How does a binder grip a surface where opposite charges crowd around a few nonpolar side chains? That is the problem posed by this site on a helix-turn-helix domain-containing protein from Vagococcus, where arginines, lysines and glutamates lie alongside alanine, methionine and leucine. The binder is an antibody Fv. Every structure and every effect on binding described here is a computer prediction, not a measurement.

Target: MFELENDFSWKIRQKRAKQMLTKEEASSCIGISRRTYSLVETGQLNKVTRTVYEKLVNWLLDDKEAI

Starting design: VH: EVQLVESGGGLVKPGGSLKLSCAASGFTFSNYWMSWVRQTPEKRLEWVAMINPDGSYIYYPDSVKGRFTISRDNAKNTLYLQMSSLRSEDTAMYYCARFTRGSGLAYWGQGTLVTVSS VL: DIQMTQSPASQSASLGESVTITCLASQTIDFALAWYQQKPGKSPQLLIYAADNLVDGVPSRFSGSGSGTKFSFKISSLQAEDFVSYYCQQAEDSPRTFGGGTKLEIK

The predicted pose of the binder on its target:
């Protein structure tokens, strides 16, 4: 399990809001469940698997305009 | 230039069916999430369907779930909306729209009118 | 579903005046709010996304502000072409929902 940094939920929330994505759409782009996404975004889940961690980080670093 | 052209609207009786089409050009259709948005005679706007590039994610609000089916044919650059069990409250102008990250629905077609009336 | 309450439903104003339109969300949507303009017989056109970001090419007399649950859209120095309808739309959660619209009419 990987522990998320203190400001990880804030970074996630900021990117989704700026891209005008719903939680369902963001979780689909990331490739995780909507439930997992919501728990990470709200700070209720701060330890995740390596696979989930890599998907979240890859999405945070993605600059594409197309979804 | 991005173009979206809807067709297939018309007059239908309650309980009937229609299939709408949206022809897309001026962009790589297969890269984009697409949606249908409708505007009622009272000018209310409602999101009715969303589909991702490969069709693996589809969303419907409860008002149309089970009655409407969104689909796409990426080889033909065409988005579809199959409507069945139509009701009078489904009367609206139906718009095809392209989602663009960072700017939402910046590209809309001209719309196609669906009238559900006895 | 997140309900968007847009006010006023209609507004009269004169050329050169300023107007403000308000949208209230039933729960927080952070910055996930867009503003659209709709001219008669046309589809909606996006003006503002993420509460306060103008789409390229939109005149600077249009502005947006707010966060959380209360959002404002302002047109300064009204032009003749601005007397059309405006809608807000949240993109925080599915389904995306629109405000009821504001029709702006010339006095």
């Amino acid at each position: 399990m990987f522990e998320l940094e203190n400001d990880f939920s804030w970074k996630i929330r900021q990117k989704r809001a700026k891209q005008m994505l719903t939680k369902e759409e963001a979780s689909s782009c990331i490739g995780i469940s909507r439930r997992t996404y919501s728990l990470v975004e709200t700070g209720q889940l701060n330890k995740v698997t390596r696979t989930v961690y890599e998907k979240l980080v890859n999405w945070l670093l993605d600059d594409k305009e197309a979804i | 230039e991005v173009q979206l052209v809807e067709s297939g609207g018309g007059l239908v009786k309650p309980g009937g069916s229609l299939k709408l089409s949206c022809a897309a050009s001026g962009f790589t259709f297969s890269n984009y999430w697409m949606s249908w948005v409708r505007q009622t005679p009272e000018k209310r706007l409602e999101w009715v369907a969303m589909i991702n590039p490969d069709g693996s994610y589809i969303y419907y609000p409860d008002s149309v779930k089970g009655r409407f089916t969104i689909s796409r044919d990426n080889a033909k650059n065409t988005l579809y909306l199959q409507m069945s069990s139509l009701r009078s409250e489904d009367t609206a102008m139906y718009y095809c729209a392209r989602f663009t990250r960072g700017s939402g629905l910046a590209y809309w077609g001209q719309g196609t009118l669906v009238t559900v009336s006895s | 579903d997140i309900q968007m309450t847009q006010s006023p439903a209609s507004q009269s104003a004169s050329l050169g005046e300023s107007v403000t339109i308000t949208c209230l969300a039933s729960q927080t949507i952070d910055f996930a709010l867009a503003w659209y303009q709709q001219k008669p017989g046309k589809s909606p056109q996006l003006l503002i996304y993420a509460a306060d970001n103008l789409v390229d090419g939109v005149p600077s007399r249009f502005s947006g502000s707010g966060s959380g649950t209360k959002f404002s859209f302002k047109i300064s120095s009204l032009q003749a072409e601005d007397f059309v309808s405006y809608y807000c739309q949240q993109a925080e959660d599915s389904p995306r929902t629109f405000g009821g619209g504001t029709k702006l009419e010339i006095k």

Numbering is sequential along each chain. H: and L: mark the binder's heavy and light chains, and residues without a prefix belong to the target. At the start, light-chain carboxylates pair with R13, R16 and R34, while L:Y49 and L:A91 lie against M20. The heavy chain reaches E24, E25, S28 and the tail from E65 to I67.

Does H:N31→D + H:G104→N strengthen or weaken the complex with the target?

Prediction: It does neither, so the starting design stays. In CDR-H1, H:N31 only grazes A66 and I67, and the aspartate has no lasting contact. In CDR-H3, H:104 trades a faint touch on M20 for one on E65. Elsewhere, the light chain gains contact with Q14 and K18 while CDR-H3 loses packing against L21 and a backbone hydrogen bond to E65, changes that may offset each other.

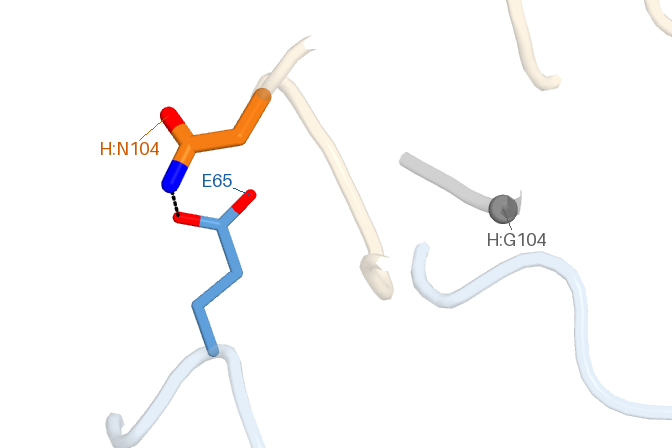
H:G104→N near E65, with the old binder laid onto the new pose, the old residue in gray, the new in orange and the target in blue. The close-ups each come from a single predicted structure, whose polar contacts are dashed; some don't hold up in repeat predictions, and the text doesn't count them.

True or false: with L:E92→D, the binder no longer binds the target as well as the starting design.

Prediction: False; it binds better now, and the swap is kept. Both versions of this CDR-L3 residue form a salt bridge and a backbone hydrogen bond with R16, but glutamate also lies near the like charge of E41. Aspartate, one methylene shorter, avoids E41 and adds a salt bridge and a backbone-to-backbone hydrogen bond with K23. Less repulsion and a closer fit probably explain the gain.

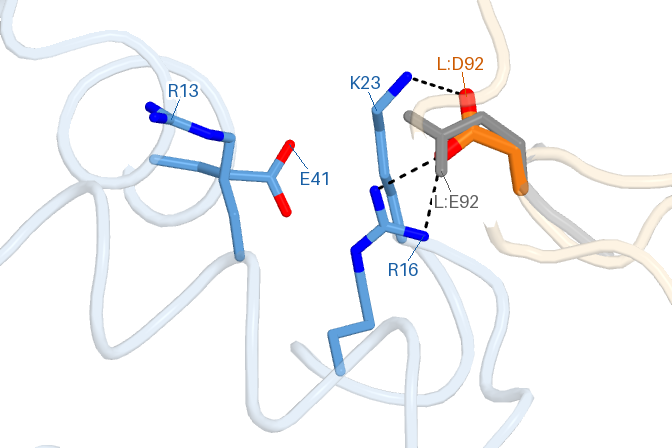
L:E92→D among R13, R16, K23 and E41.

Tighter or looser binding after H:R101→L?

Prediction: Neither, really, and the arginine stays. From CDR-H3, it rests against Q19, L21, C29 and E65. Leucine keeps only Q19 and L21, and H:Y57 loses its hydrogen bond to E24. A nonpolar side chain apparently does about as much here as a positively charged one.

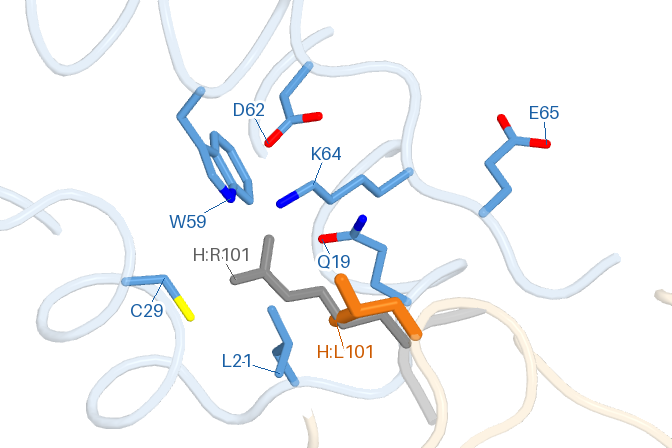
H:R101→L with Q19, L21, C29, D62 and E65.

Where does the H:Y57→W + H:S103→D design land relative to the best design so far?

Prediction: Below it, and both swaps are dropped. In CDR-H2, tryptophan covers E24, E25 and S28 as tyrosine does, but lacks the hydrogen bond to E24. In CDR-H3, H:S103 brushes K18 and M20, whereas aspartate finds no steady partner. H:F99 also loses contact with M20. The missing hydroxyl or the unpaired charge could be responsible, and this design cannot separate them.

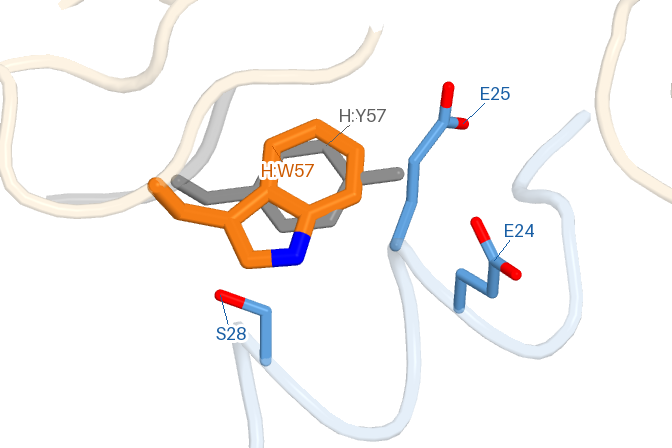
H:Y57→W beside E24, E25 and S28.

What is your verdict on H:S103→M: a help, a hindrance, or neither for binding the target?

Prediction: Neither, really, so serine remains. Serine skims K18 and M20, and methionine only skims Q19 and M20. The longer, nonpolar side chain seems to find no pocket in which to bury itself.

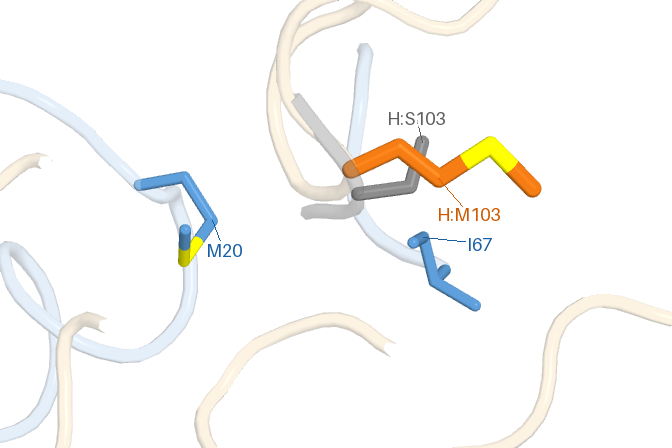
H:S103→M with M20 and I67.

Does H:Y59→N + L:A32→I strengthen or weaken the complex?

Prediction: It weakens it, and neither swap is kept. In CDR-H2, the ring of H:Y59 lies against E24, and asparagine replaces that packing with a hydrogen bond. In CDR-L1, L:A32 meets only A17, while isoleucine also reaches R16 and M20. Elsewhere, L:Y49 gains contact with K18, but L:S94 loses its hydrogen bond to T22. Isoleucine may be too bulky, or the aromatic ring may be missed; the loss cannot be assigned to either alone.

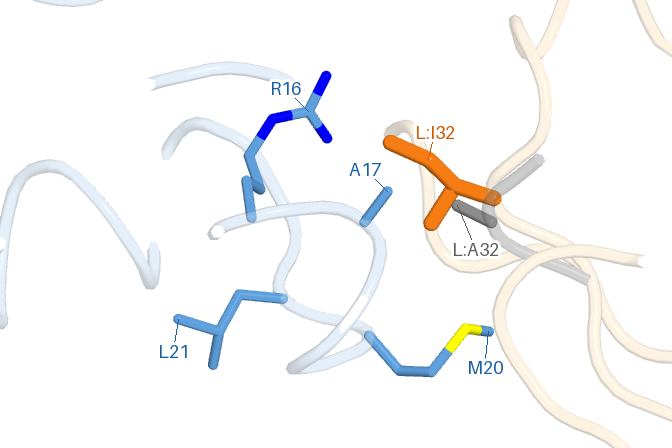
L:A32→I facing R16, A17, M20 and L21.

True or false: with L:A32→V, the binder no longer holds the target as well as the best design so far.

Prediction: False; it binds better, and valine is carried forward with L:D92. It keeps alanine's contact with A17 and extends to M20, with no other contact changing. Covering more of this nonpolar patch is the likely benefit. Unlike isoleucine, valine does not press against R16, although isoleucine's paired swap prevents a clean comparison.

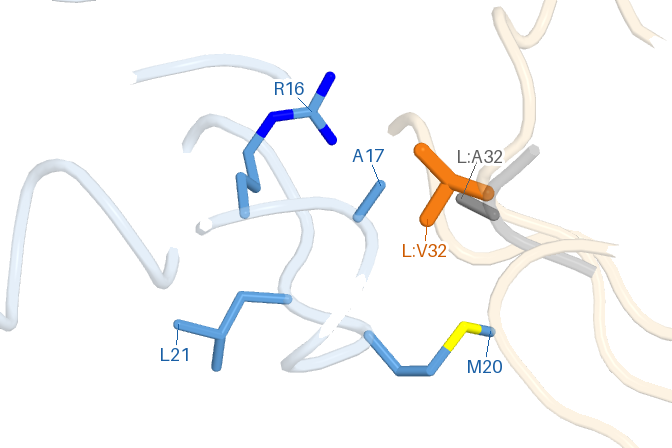
L:A32→V facing R16, A17, M20 and L21.

Is binding tighter or looser after H:N31→Q?

Prediction: Neither, really, and the swap is set aside. Asparagine makes glancing contact with A66 and I67, and glutamine with I67 alone. Lengthening the amide side chain appears to offer little at this edge of the interface.

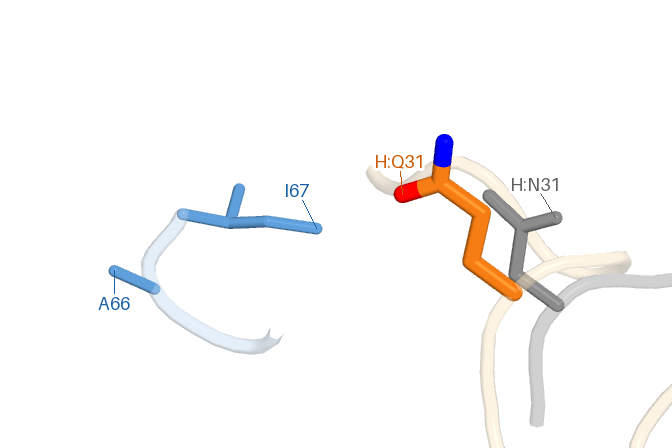
H:N31→Q near A66 and I67.

Where does H:N31→L land relative to the best design so far?

Prediction: On par, so it is not adopted. Leucine could in principle suit the nonpolar A66 and I67, but it touches them as lightly as asparagine does. H:Y57 also slips off S28 at no evident cost. Polarity seems to matter little at H:31.

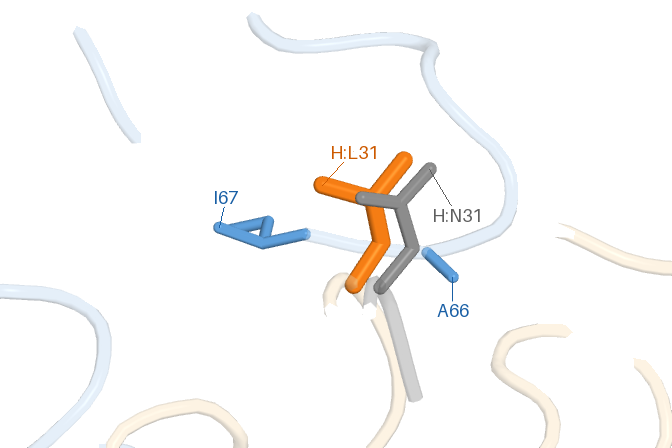
H:N31→L near A66 and I67.

Is H:N31→S + L:S94→D a help, a hindrance, or neither for binding?

Prediction: A help, and both swaps join L:V32 and L:D92. Serine at H:31 just brushes A66 and gives up the faint contact with I67. In CDR-L3, L:S94 by now only grazes T22 and E24, whereas aspartate sits against T22 and hydrogen-bonds to it, despite the like charge of E25 nearby. That firmer contact is a plausible source of the gain, given how tolerant H:31 appears, but neither swap is tested alone.

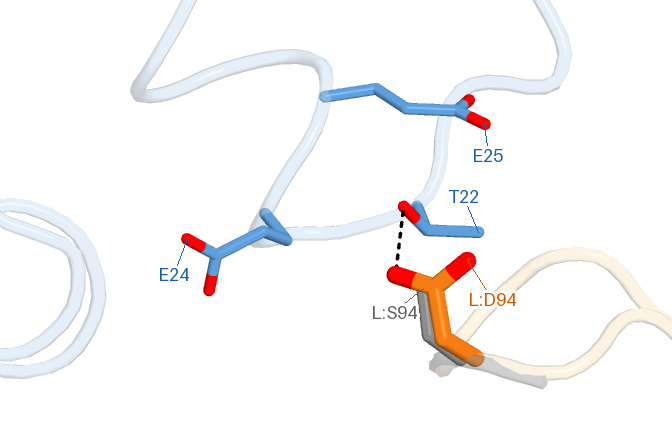
L:S94→D with T22, E24 and E25.

Does L:D30→N + L:F31→G strengthen or weaken the complex with the target?

Prediction: It weakens it, so both CDR-L1 swaps are discarded. Neutral asparagine still lies against R13 but cannot make aspartate's salt bridge. The ring of L:F31 spans W10, Q14 and A17, while glycine scarcely reaches A17. Elsewhere, L:N53 gains a hydrogen bond to K18 and H:R101 loses contact with E65. From this pair alone, either the lost charge or the lost ring could be the cause.

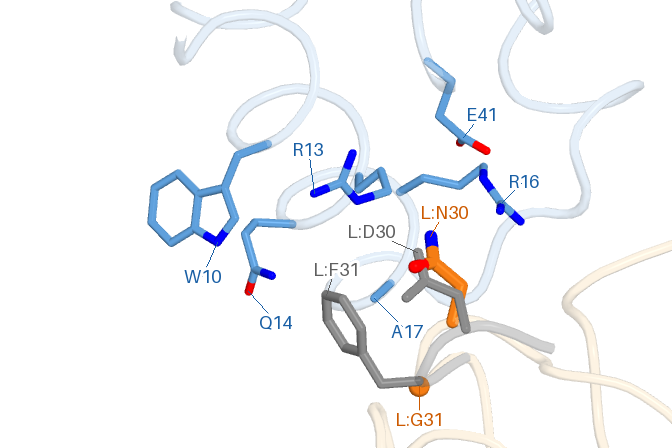
L:D30→N + L:F31→G with W10, R13, Q14, R16, A17 and E41.

True or false: with L:F31→G alone, the binder no longer binds as well as the best design so far.

Prediction: True, it binds far less well, and phenylalanine stays. Its spread across W10, Q14 and A17 again shrinks to a trace of contact with A17. L:D30 also leaves R13 for R16, which brings it close to E41. The ring may therefore both cover the helix and position its neighbor. The milder loss when L:D30→N is included would fit a neutral residue escaping that repulsion.

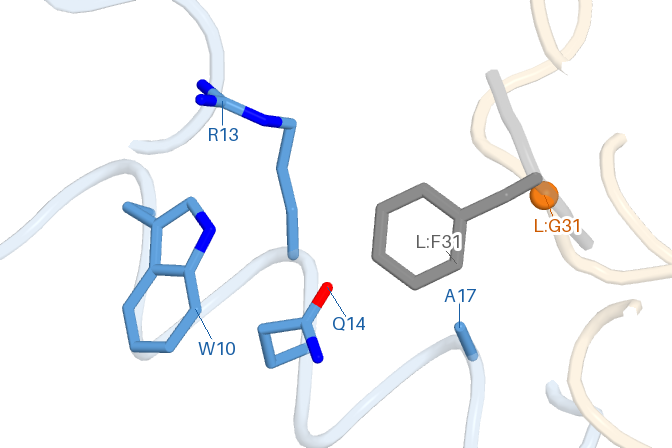
L:F31→G opposite W10, R13, Q14 and A17.

Tighter or looser binding after L:D92→E?

Prediction: Much looser, so aspartate is retained. Glutamate still forms salt bridges with R16 and K23, but it loses the backbone-to-backbone hydrogen bond with K23 and again approaches E41. L:F31 also loses contact with W10. Since the charge is unchanged, the swaps in both directions point to side-chain length as the deciding feature.

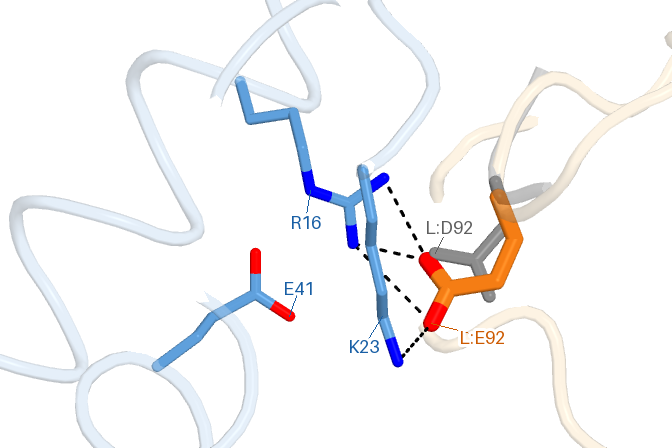
L:D92→E among R16, K23 and E41.

Where does the H:Y32→M design land relative to the best design so far?

Prediction: On par, and tyrosine stays. This CDR-H1 residue hydrogen-bonds to E65 and rests against E65 and A66, while methionine keeps only A66. H:R101 also lets go of E65, and H:T100 picks up A66. The target's tail seems to accept more than one arrangement of contacts.

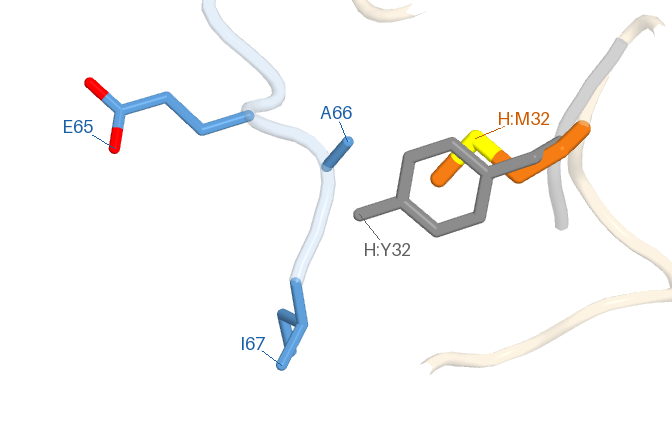
H:Y32→M beside E65, A66 and I67.

What is your verdict on L:F31→V: a help, a hindrance, or neither?

Prediction: A major hindrance, and the swap is rejected. Like glycine, valine loses W10 and Q14 and makes only slight contact with A17. L:A50 also comes away from A17. Being nonpolar is apparently not enough here, as a short, branched side chain lacks the reach and broad face of the ring.

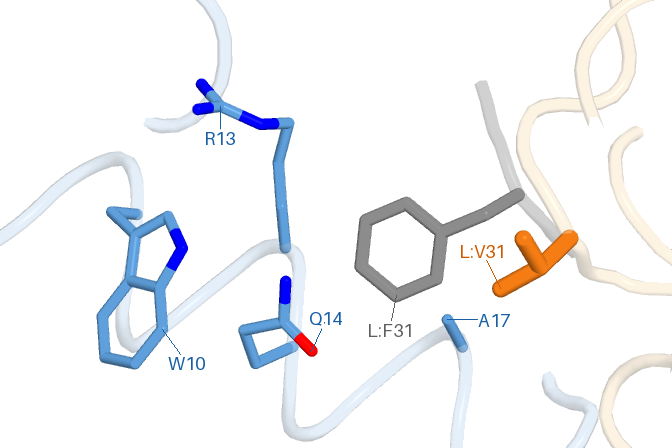
L:F31→V opposite W10, R13, Q14 and A17.

The best design overall carries H:N31→S + L:A32→V + L:E92→D + L:S94→D. It is predicted to bind far better than the start, and its interface is modelled with confidence.

Final design: VH: EVQLVESGGGLVKPGGSLKLSCAASGFTFSSYWMSWVRQTPEKRLEWVAMINPDGSYIYYPDSVKGRFTISRDNAKNTLYLQMSSLRSEDTAMYYCARFTRGSGLAYWGQGTLVTVSS VL: DIQMTQSPASQSASLGESVTITCLASQTIDFVLAWYQQKPGKSPQLLIYAADNLVDGVPSRFSGSGSGTKFSFKISSLQAEDFVSYYCQQADDDPRTFGGGTKLEIK

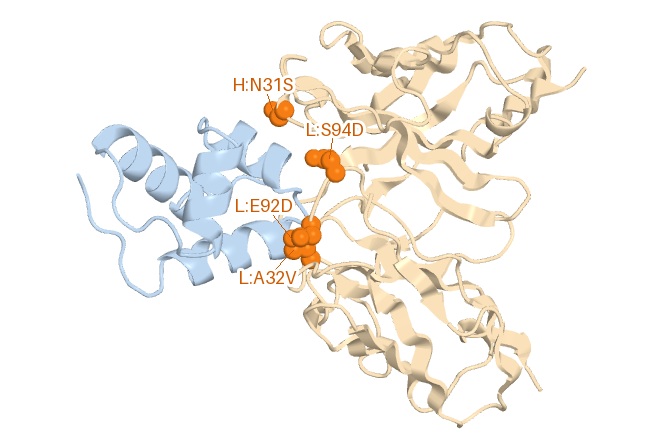
The whole final complex, with the target in pale blue, the binder in pale orange and the side chains that differ from the start as orange spheres.

The predictions favor a binder that fits its light-chain loops closely to the stretch from W10 to K23. They favor a broad aromatic side chain at L:31 to cover W10, Q14 and A17, a modest nonpolar one such as valine at L:32 for A17 and M20, and aspartate at L:92 for R16 and K23. Aspartate at L:94, hydrogen-bonded to T22, is favored at least in company with H:S31. Salt bridges from L:D30 to R13, L:D93 to R34 and L:R96 to E25 surround this core, though their separate contributions are untested.

On the heavy chain, H:31, H:32, H:101 and H:103 accept the single swaps tried with little predicted effect. The tyrosines H:Y57 and H:Y59 are safer kept, since each is replaced only in a pair that fares worse. Above all, the predictions argue against shrinking L:F31 or lengthening L:D92 to glutamate: at this site, suitable charge or hydrophobicity appears to pay off only when the side chain also has the length to place it.